Target, Halobacterial output domain-containing protein: MSERNDSDPTTGKQTEYHVVEQRAYDPADGSDLTTVIIEAVATADGVEKTSIREPPLYEVVDIAAVKDALFGGTEPNIRGATGSSFDFEYRRYRITVRGDGWVQVAEPAQG

Starting nanobody (VHH), numbered sequentially along the chain: QVQLVESGGGLVQPGRSLRLSCAASGYTISFYSMAWYRQAPGKQRELVASITYRGTTNYADSVKGRFTISRDNGKNTVYLQMNSLKPEDTAVYYCNVYGQGYWGQGTQVTVSS

Structure prediction before any mutation:
């Protein structure tokens, strides 16, 4: 049984990540952001995307809201140039969706 | 800097009520589902209640009808209203951003005569 008792004072715990997979997402071409994320995670895991089942991504984060926040603006001159991004943990990865359209999958660096 | 700070616990008599709060920083909770877990001494941590980003709630059988989870995205805060408390509800209560693997220090609830 793994110990999960995090009463520890983990102030300042820093985890460095390194990108192990990335994919381009283009909101203008009809691509589905959920699908892009799942495919990237599947590639990072070395499995078929149908093996990425638990937890369902839609239970972890509101991808539609993320898409609207990063790509739904009417201010095209700041898209991507401002460096906007949204990151969250999914399975063992940290996922970054960048406003310039890159979806990055990272895992903890050896540490 | 992600932090989850639980509060509102205490010592109460059986049958009374408490309201727990979980203030989040470093996360904008409106993007996420949120949950409350509890852990009594010598026992495994168990899910008590969850609320999705759309507001759909789920409860452990042992608390249905007595506990209510809610969220206030404007205050970046999640609540657990705990009515009709029983000695079996005694535990440390933790909130969690679902799927994110981060836990606060928890707040103690003790239900005792």
């Amino acid at each position: 049984m793994s110990e999960r008792n995090d009463s520890d004072p983990t102030t300042g715990k820093q985890t460095e990540y390194h990108v192990v997979e990335q994919r381009a997402y283009d909101p203008a071409d009809g691509s589905d952001l959920t699908t892009v994320i799942i495919e990237a995670v599947a590639t990072a895991d070395g499995v078929e995307k149908t093996s990425i089942r638990e937890p369902p991504l839609y239970e972890v984060v509101d991808i539609a809201a993320v898409k609207d926040a990063l790509f739904g603006g009417t201010e095209p001159n700041i898209r991507g140039a401002t460096g906007s991004s949204f990151d969250f943990e999914y399975r063992r990865y940290r996922i970054t969706v960048r406003g310039d359209g890159w979806v990055q999958v990272a895992e903890p660096a050896q540490g | 800097q992600v932090q989850l700070v639980e509060s509102g616990g205490g010592l109460v008599q059986p049958g009374r009520s408490l309201r727990l709060s979980c203030a989040a920083s470093g996360y904008t909770i409106s993007f996420y589902s949120m949950a409350w877990y509890r852990q009594a001494p010598g026992k495994q941590r168990e899910l008590v209640a969850s609320i999705t980003y759309r507001g759909t709630t789920n409860y452990a059988d042992s608390v249905k009808g007595r506990f209510t989870i809610s969220r206030d995205n404007g205050k970046n805060t999640v609540y657990l209203q705990m009515n009709s408390l029983k000695p079996e509800d005694t535990a440390v209560y933790y909130c969690n951003v679902y799927g994110q693997g981060y836990w606060g220090q928890g707040t103690q609830v003790t239900v005792s005569s």

Nothing was measured in a laboratory: the structures were predicted, and each effect was judged from the modelled interface.

## Candidate 1: Y53->I

The starting nanobody served as the template, meaning the best design so far, against which each candidate was compared. Its CDR2 residue Y53, replaced here by isoleucine, lay against target Y58, V61 and D62 and hydrogen-bonded to the backbone of Y58.

The predicted effect was strongly negative, and the template was kept. The nanobody could no longer be placed reliably, perhaps because isoleucine has neither the reach of the ring nor its hydroxyl, and nothing else compensated.

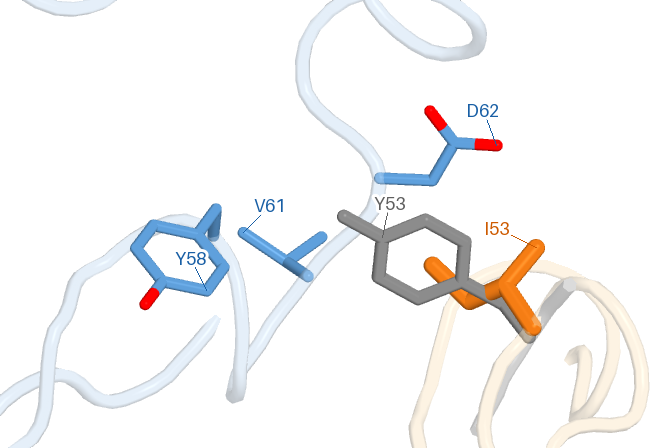
Y53->I laid onto the template's pose, with the old side chain in gray, the new one in orange and target Y58, V61 and D62 in blue. The close-ups each come from a single predicted structure, whose polar contacts are dashed; only those that persist from model to model count as bonds in the text.

## Candidate 2: Q100->A + G101->S

In CDR3, Q100 rested on target F88 and E89 and formed a hydrogen bond with the E89 backbone, while G101 only grazed E89.

Replacing both had a large negative predicted effect, and neither change was retained. No trustworthy binding arrangement emerged. Alanine would give up most of glutamine's packing and any side-chain hydrogen bond, a plausible cause, although it was not tested alone.

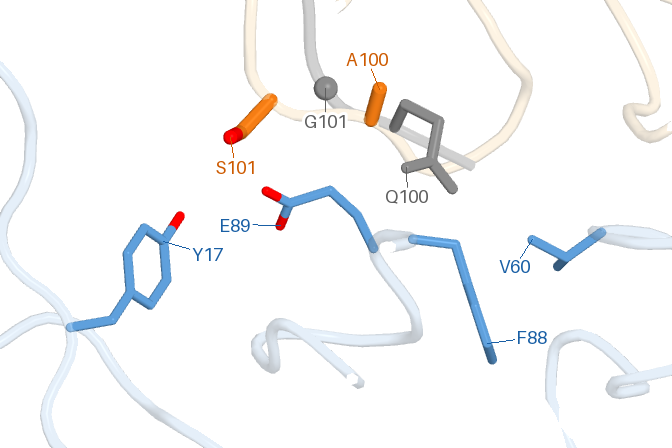
Q100->A + G101->S beside target Y17, V60, F88 and E89.

## Candidate 3: G99->N

Asparagine took the place of G99, a CDR3 glycine in marginal contact with target V60 and E89.

The effect was predicted to be negative, so the glycine stayed. N99 settled against target V60 and the binder shifted. A polar amide may be a poor partner for valine, since it sheds water without gaining a hydrogen bond in return.

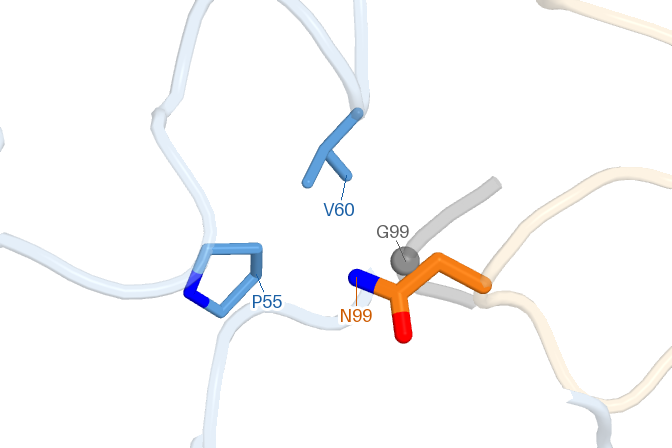
G99->N with target P55 and V60.

## Candidate 4: Q100->Y + G101->R

Two bulky side chains went into CDR3. Tyrosine replaced the glutamine that lay on target F88 and E89 and bonded to the E89 backbone, and arginine replaced the glycine that brushed E89.

This pair was rejected, with a strongly negative predicted effect. The complex was too uncertain for its contacts to be read. As in candidate 2, the binder had lost Q100, which suggests that its slender, hydrogen-bonding side chain suits this target strand.

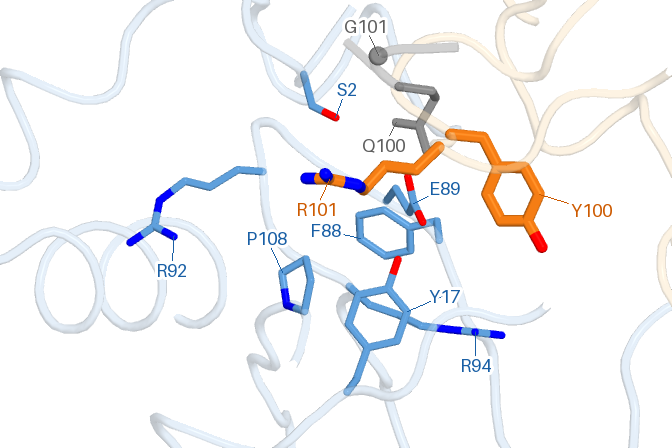
Q100->Y + G101->R among target residues including Y17, F88, E89 and R94.

## Candidate 5: Y32->K + S33->Y

In CDR1, Y32 sat on a hydrophobic patch formed by target V61, F86 and F88, and S33 hydrogen-bonded to the backbone of target E59.

The prediction for the double replacement was sharply negative, leaving the template unchanged. The binder found no convincing position. Lysine would bring a charge onto a nonpolar surface, and tyrosine might crowd the serine's close approach to the backbone. Either could have been responsible.

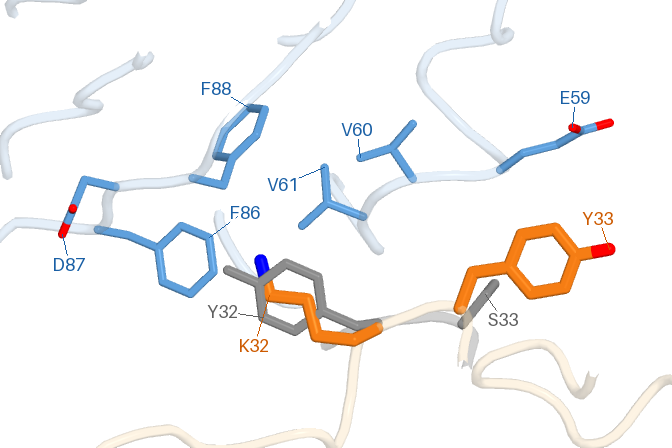
Y32->K + S33->Y laid onto the template's pose, near target E59, V60, V61, F86, D87 and F88.

## Candidate 6: Y98->D

The binder's Y98, which lay across target P55, E59 and V60, became aspartate.

A large negative predicted effect followed, and the tyrosine was kept. There was no dependable pose to inspect, but the chemistry suggests two penalties: a broad packing surface was removed, and a carboxylate was brought near the like charge of target E59.

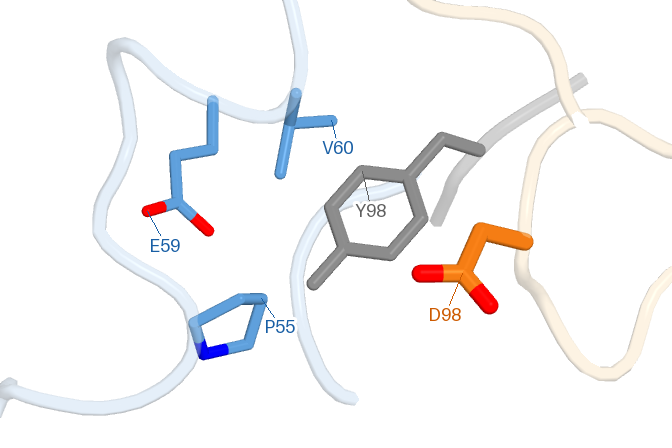
Y98->D laid onto the template's pose, with target P55, E59 and V60.

## Candidate 7: G101->R

This time arginine was the only replacement, at the CDR3 glycine that just reached target E89.

The predicted effect was essentially neutral, and the template stood. In a shifted pose, R101 lay against target E89, formed a salt bridge with it and hydrogen-bonded to target Y17. The cost of ordering and desolvating a long charged side chain may have cancelled those gains. Because arginine alone was tolerated, Q100->Y became the likelier cause of the loss in candidate 4.

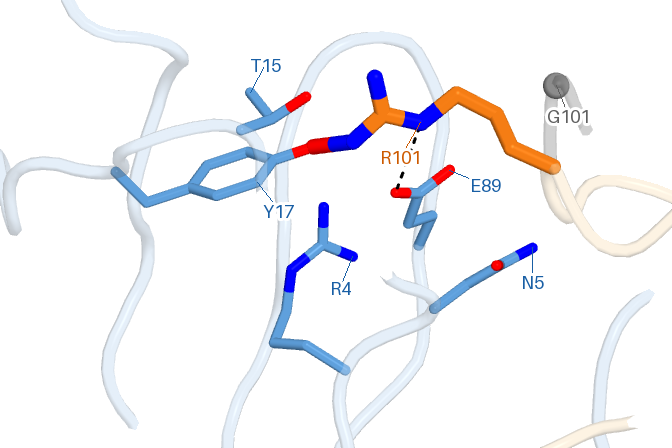
G101->R with target R4, N5, T15, Y17 and E89.

## Candidate 8: F31->M + G99->L

The ring of F31 in CDR1 nestled against target A65, V66 and A69 on a helix and F86 on a strand, while its backbone hydrogen-bonded to that of target D62. The binder's G99 made only glancing contact with target V60 and E89.

Together the replacements were predicted to have a strongly negative effect, and both were dropped. The binder's placement became uncertain. Flexible methionine may fill the space between helix and strand less well than a rigid ring, though the leucine's share could not be separated out.

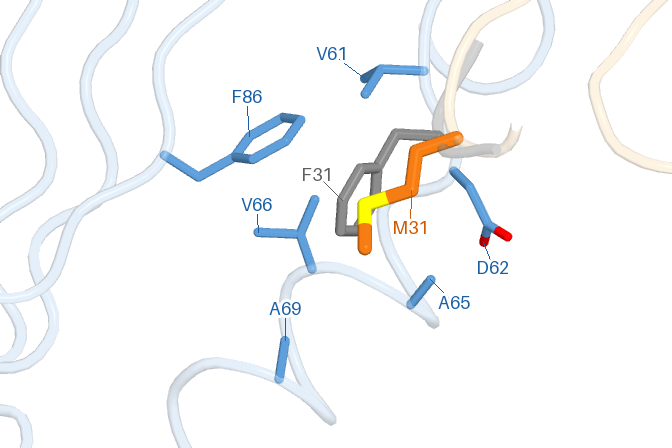
F31->M against target V61, D62, A65, V66, A69 and F86.

## Candidate 9: F31->L + Y32->W

Neighbouring CDR1 aromatics changed together: F31, which touched the target helix at A65, V66 and A69 as well as F86, and Y32, which covered target V61, F86 and F88.

The predicted effect was heavily negative, so the template remained. No reliable complex was obtained even though both new residues were hydrophobic. Shape probably matters here, with leucine too small, tryptophan too large, or both.

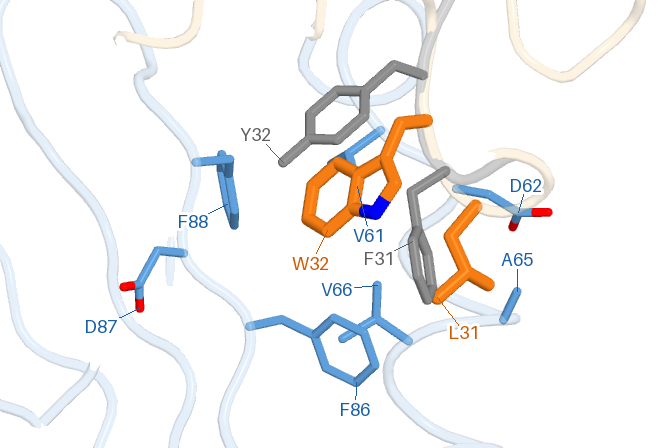
F31->L + Y32->W near target residues including V61, A65, V66, F86 and F88.

## Candidate 10: F31->Q + Y32->G

The same binder rings, which shared target F86 and between them stretched from the helix to F88, were exchanged for glutamine and glycine.

This candidate was discarded after a strongly negative prediction. It gave no credible docked arrangement. A polar amide and a residue without a side chain would presumably leave much of the target's hydrophobic patch uncovered, and glycine could also loosen the loop.

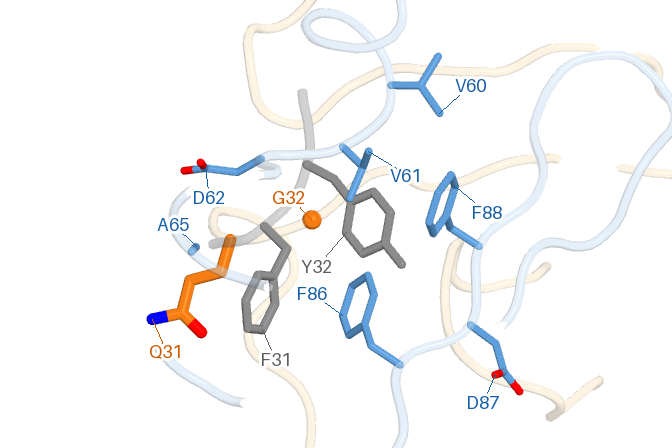
F31->Q + Y32->G with target residues including V61, D62, A65, F86 and F88.

## Candidate 11: Y32->F + G101->S

One replacement removed the hydroxyl from binder Y32, the ring on target V61, F86 and F88. The other put serine at binder G101, which had scarcely met target E89.

The predicted effect was positive, and this candidate became the template. The pose adjusted, with F32 keeping the same hydrophobic partners and S101 hydrogen-bonding to target E89 through both backbone and side chain. Phenylalanine may suit the nonpolar patch better, and serine may secure CDR3 against the strand, but neither was tried alone. The serine's presence here also pointed to Q100->A as the main problem in candidate 2.

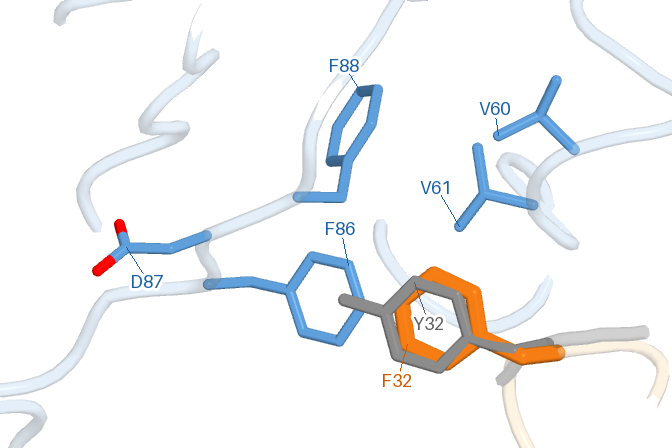
Y32->F with target V60, V61, F86, D87 and F88.

## Candidate 12: T28->L + S101->R

In the new template, T28 of CDR1 had no consistent contact with the target, whereas S101 held target E89 by hydrogen bonds.

Changing them produced a large negative predicted effect, and neither replacement went forward. The binder moved, and L28 still found no steady partner. R101 kept a backbone hydrogen bond to target E89, added packing and a salt bridge there, and bonded to target Y17. These contacts do not explain the loss. Arginine had been neutral in place of glycine, so the cost may lie in giving up serine or in an indirect effect of leucine on CDR1.

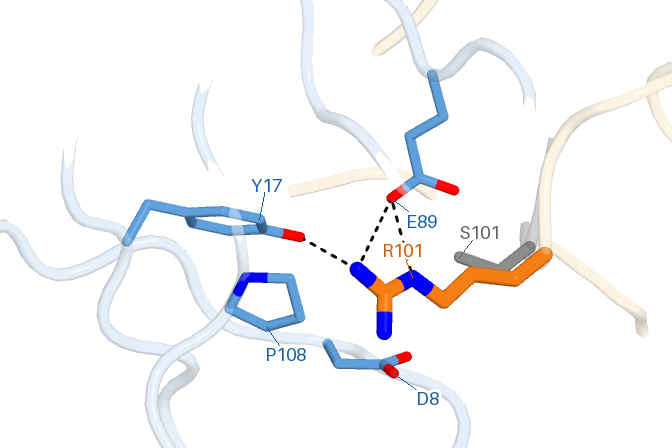
S101->R with target D8, Y17, E89 and P108.

## Candidate 13: F31->G

Glycine replaced binder F31, deleting the ring that met target A65, V66, A69 and F86 at a position whose backbone bonded to target D62.

On its own, this had a strongly negative predicted effect, and F31 was retained. The nanobody no longer had a well-defined position. Glycine can still make a backbone hydrogen bond, so the likely loss was the ring's packing, perhaps along with some loop rigidity.

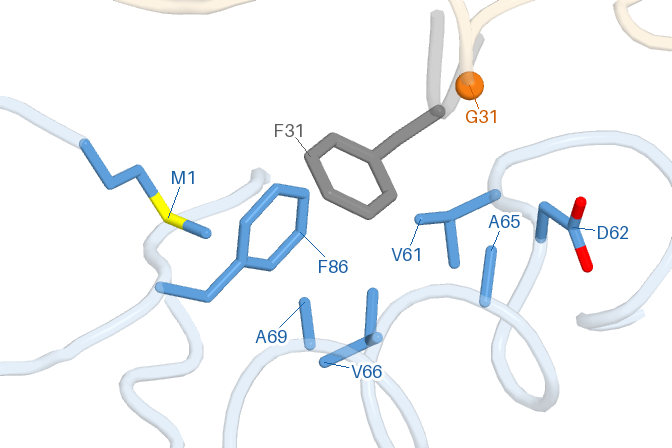
F31->G laid onto the template's pose, with target residues including D62, A65, V66, A69 and F86.

## Candidate 14: Y53->P + G99->F

An aromatic ring left CDR2 and another entered CDR3. Binder Y53 had contacted target Y58, V61 and D62 and bonded to the Y58 backbone, while G99 in this template only skimmed target E89.

The effect came out positive in the prediction, and both replacements joined the template. F99 spread over target P55, E59 and V60, and binder Y98 lost its contact with E59. P53 touched target D62, with which binder R54 now formed a salt bridge.

Phenylalanine probably suits the surface around P55 and V60 better than asparagine did, and proline may have shaped CDR2 to present R54. Given the result with Y53->I, however, proline could also have been a cost that F99 outweighed.

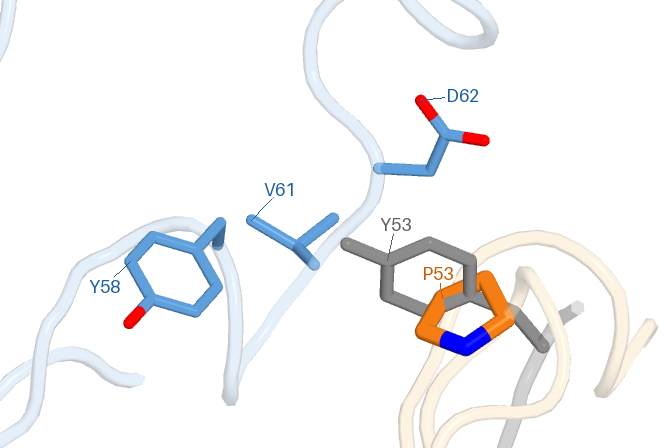
Y53->P beside target Y58, V61 and D62.

## Candidate 15: S33->K

Lysine was tried at binder S33, which in the current template hydrogen-bonded to the backbone of target E59 and shared a backbone-to-backbone bond with target V60.

The prediction showed no appreciable effect, and lysine was not adopted. K33 made no lasting contact with the target. As the binder repositioned, its R54 lost the salt bridge to target D62, while its Y27 gained contact with target F86 and a hydrogen bond to the D87 backbone. The gains and losses seem to have balanced.

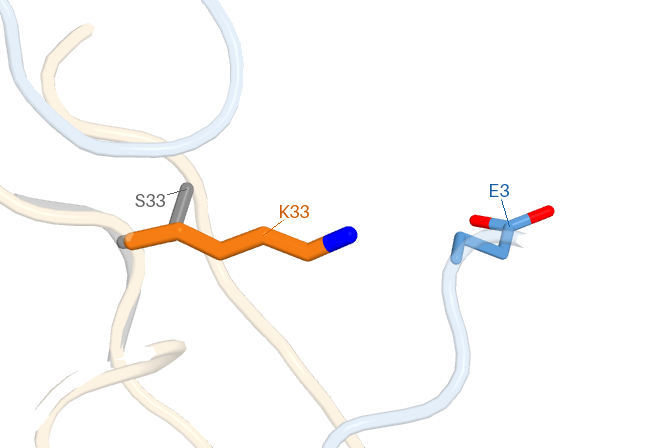
S33->K with target E3, the old binder laid onto the new pose.

## Candidate 16: S33->G

The same binder serine, bonded to the backbones of target E59 and V60, was reduced to glycine.

This gave a positive predicted effect, and G33 was carried forward. It kept the backbone bond to target V60 but lost the bond to E59. In the shifted pose, binder T52 and Y98 came against target E59 as F99 left it, and binder P53 reached target V61. Removing the side chain probably let the surrounding loops settle more snugly, which was apparently worth more than the serine's hydrogen bond.

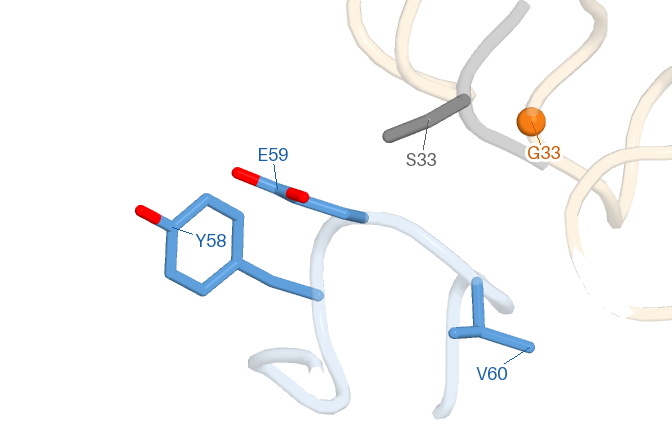
S33->G with target Y58, E59 and V60.

## The final design

Candidate 16 was the best overall, carrying Y32->F + S33->G + Y53->P + G99->F + G101->S. Relative to the starting nanobody, the combined predicted effect was strongly positive, and the interface was modelled with confidence.

Final sequence: QVQLVESGGGLVQPGRSLRLSCAASGYTISFFGMAWYRQAPGKQRELVASITPRGTTNYADSVKGRFTISRDNGKNTVYLQMNSLKPEDTAVYYCNVYFQSYWGQGTQVTVSS

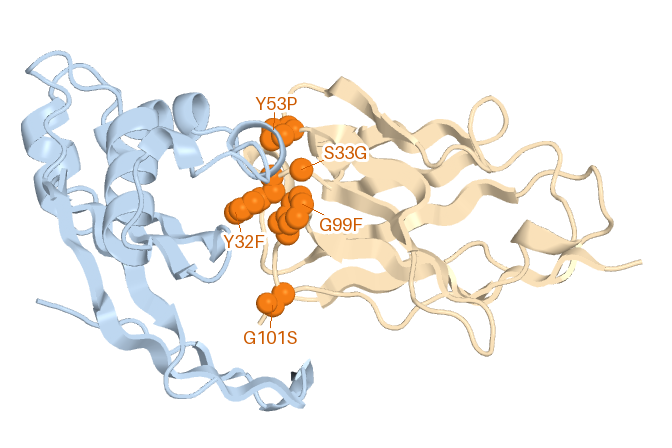
The whole final complex, with the target in pale blue, the binder in pale orange and the side chains that differ from the start as orange spheres.

## What this target wants from a binder

The predictions favored aromatic rings on the target's nonpolar surfaces: binder F31 between the A65–A69 helix and F86, F32 over V61, F86 and F88, and F99 on P55 and V60. Binder Y98 lay alongside, on target E59. Glycine did best of the residues tried at binder position 33, where the two backbones met.

Around this core, they favored polar partners, with binder Q100 and S101 hydrogen-bonding to target E89, and binder R54, next to P53, pairing with target D62. F32 and S101 were supported only as a pair, as were P53 and F99.

The predictions argued against removing the binder's ring at 31, or introducing aspartate at 98, asparagine at 99 or isoleucine at 53. Less directly, paired replacements warned against losing Q100 or putting a charged, tiny or oversized residue at 32. Long basic side chains at 33 and 101 brought no predicted benefit, even when arginine at 101 added a salt bridge.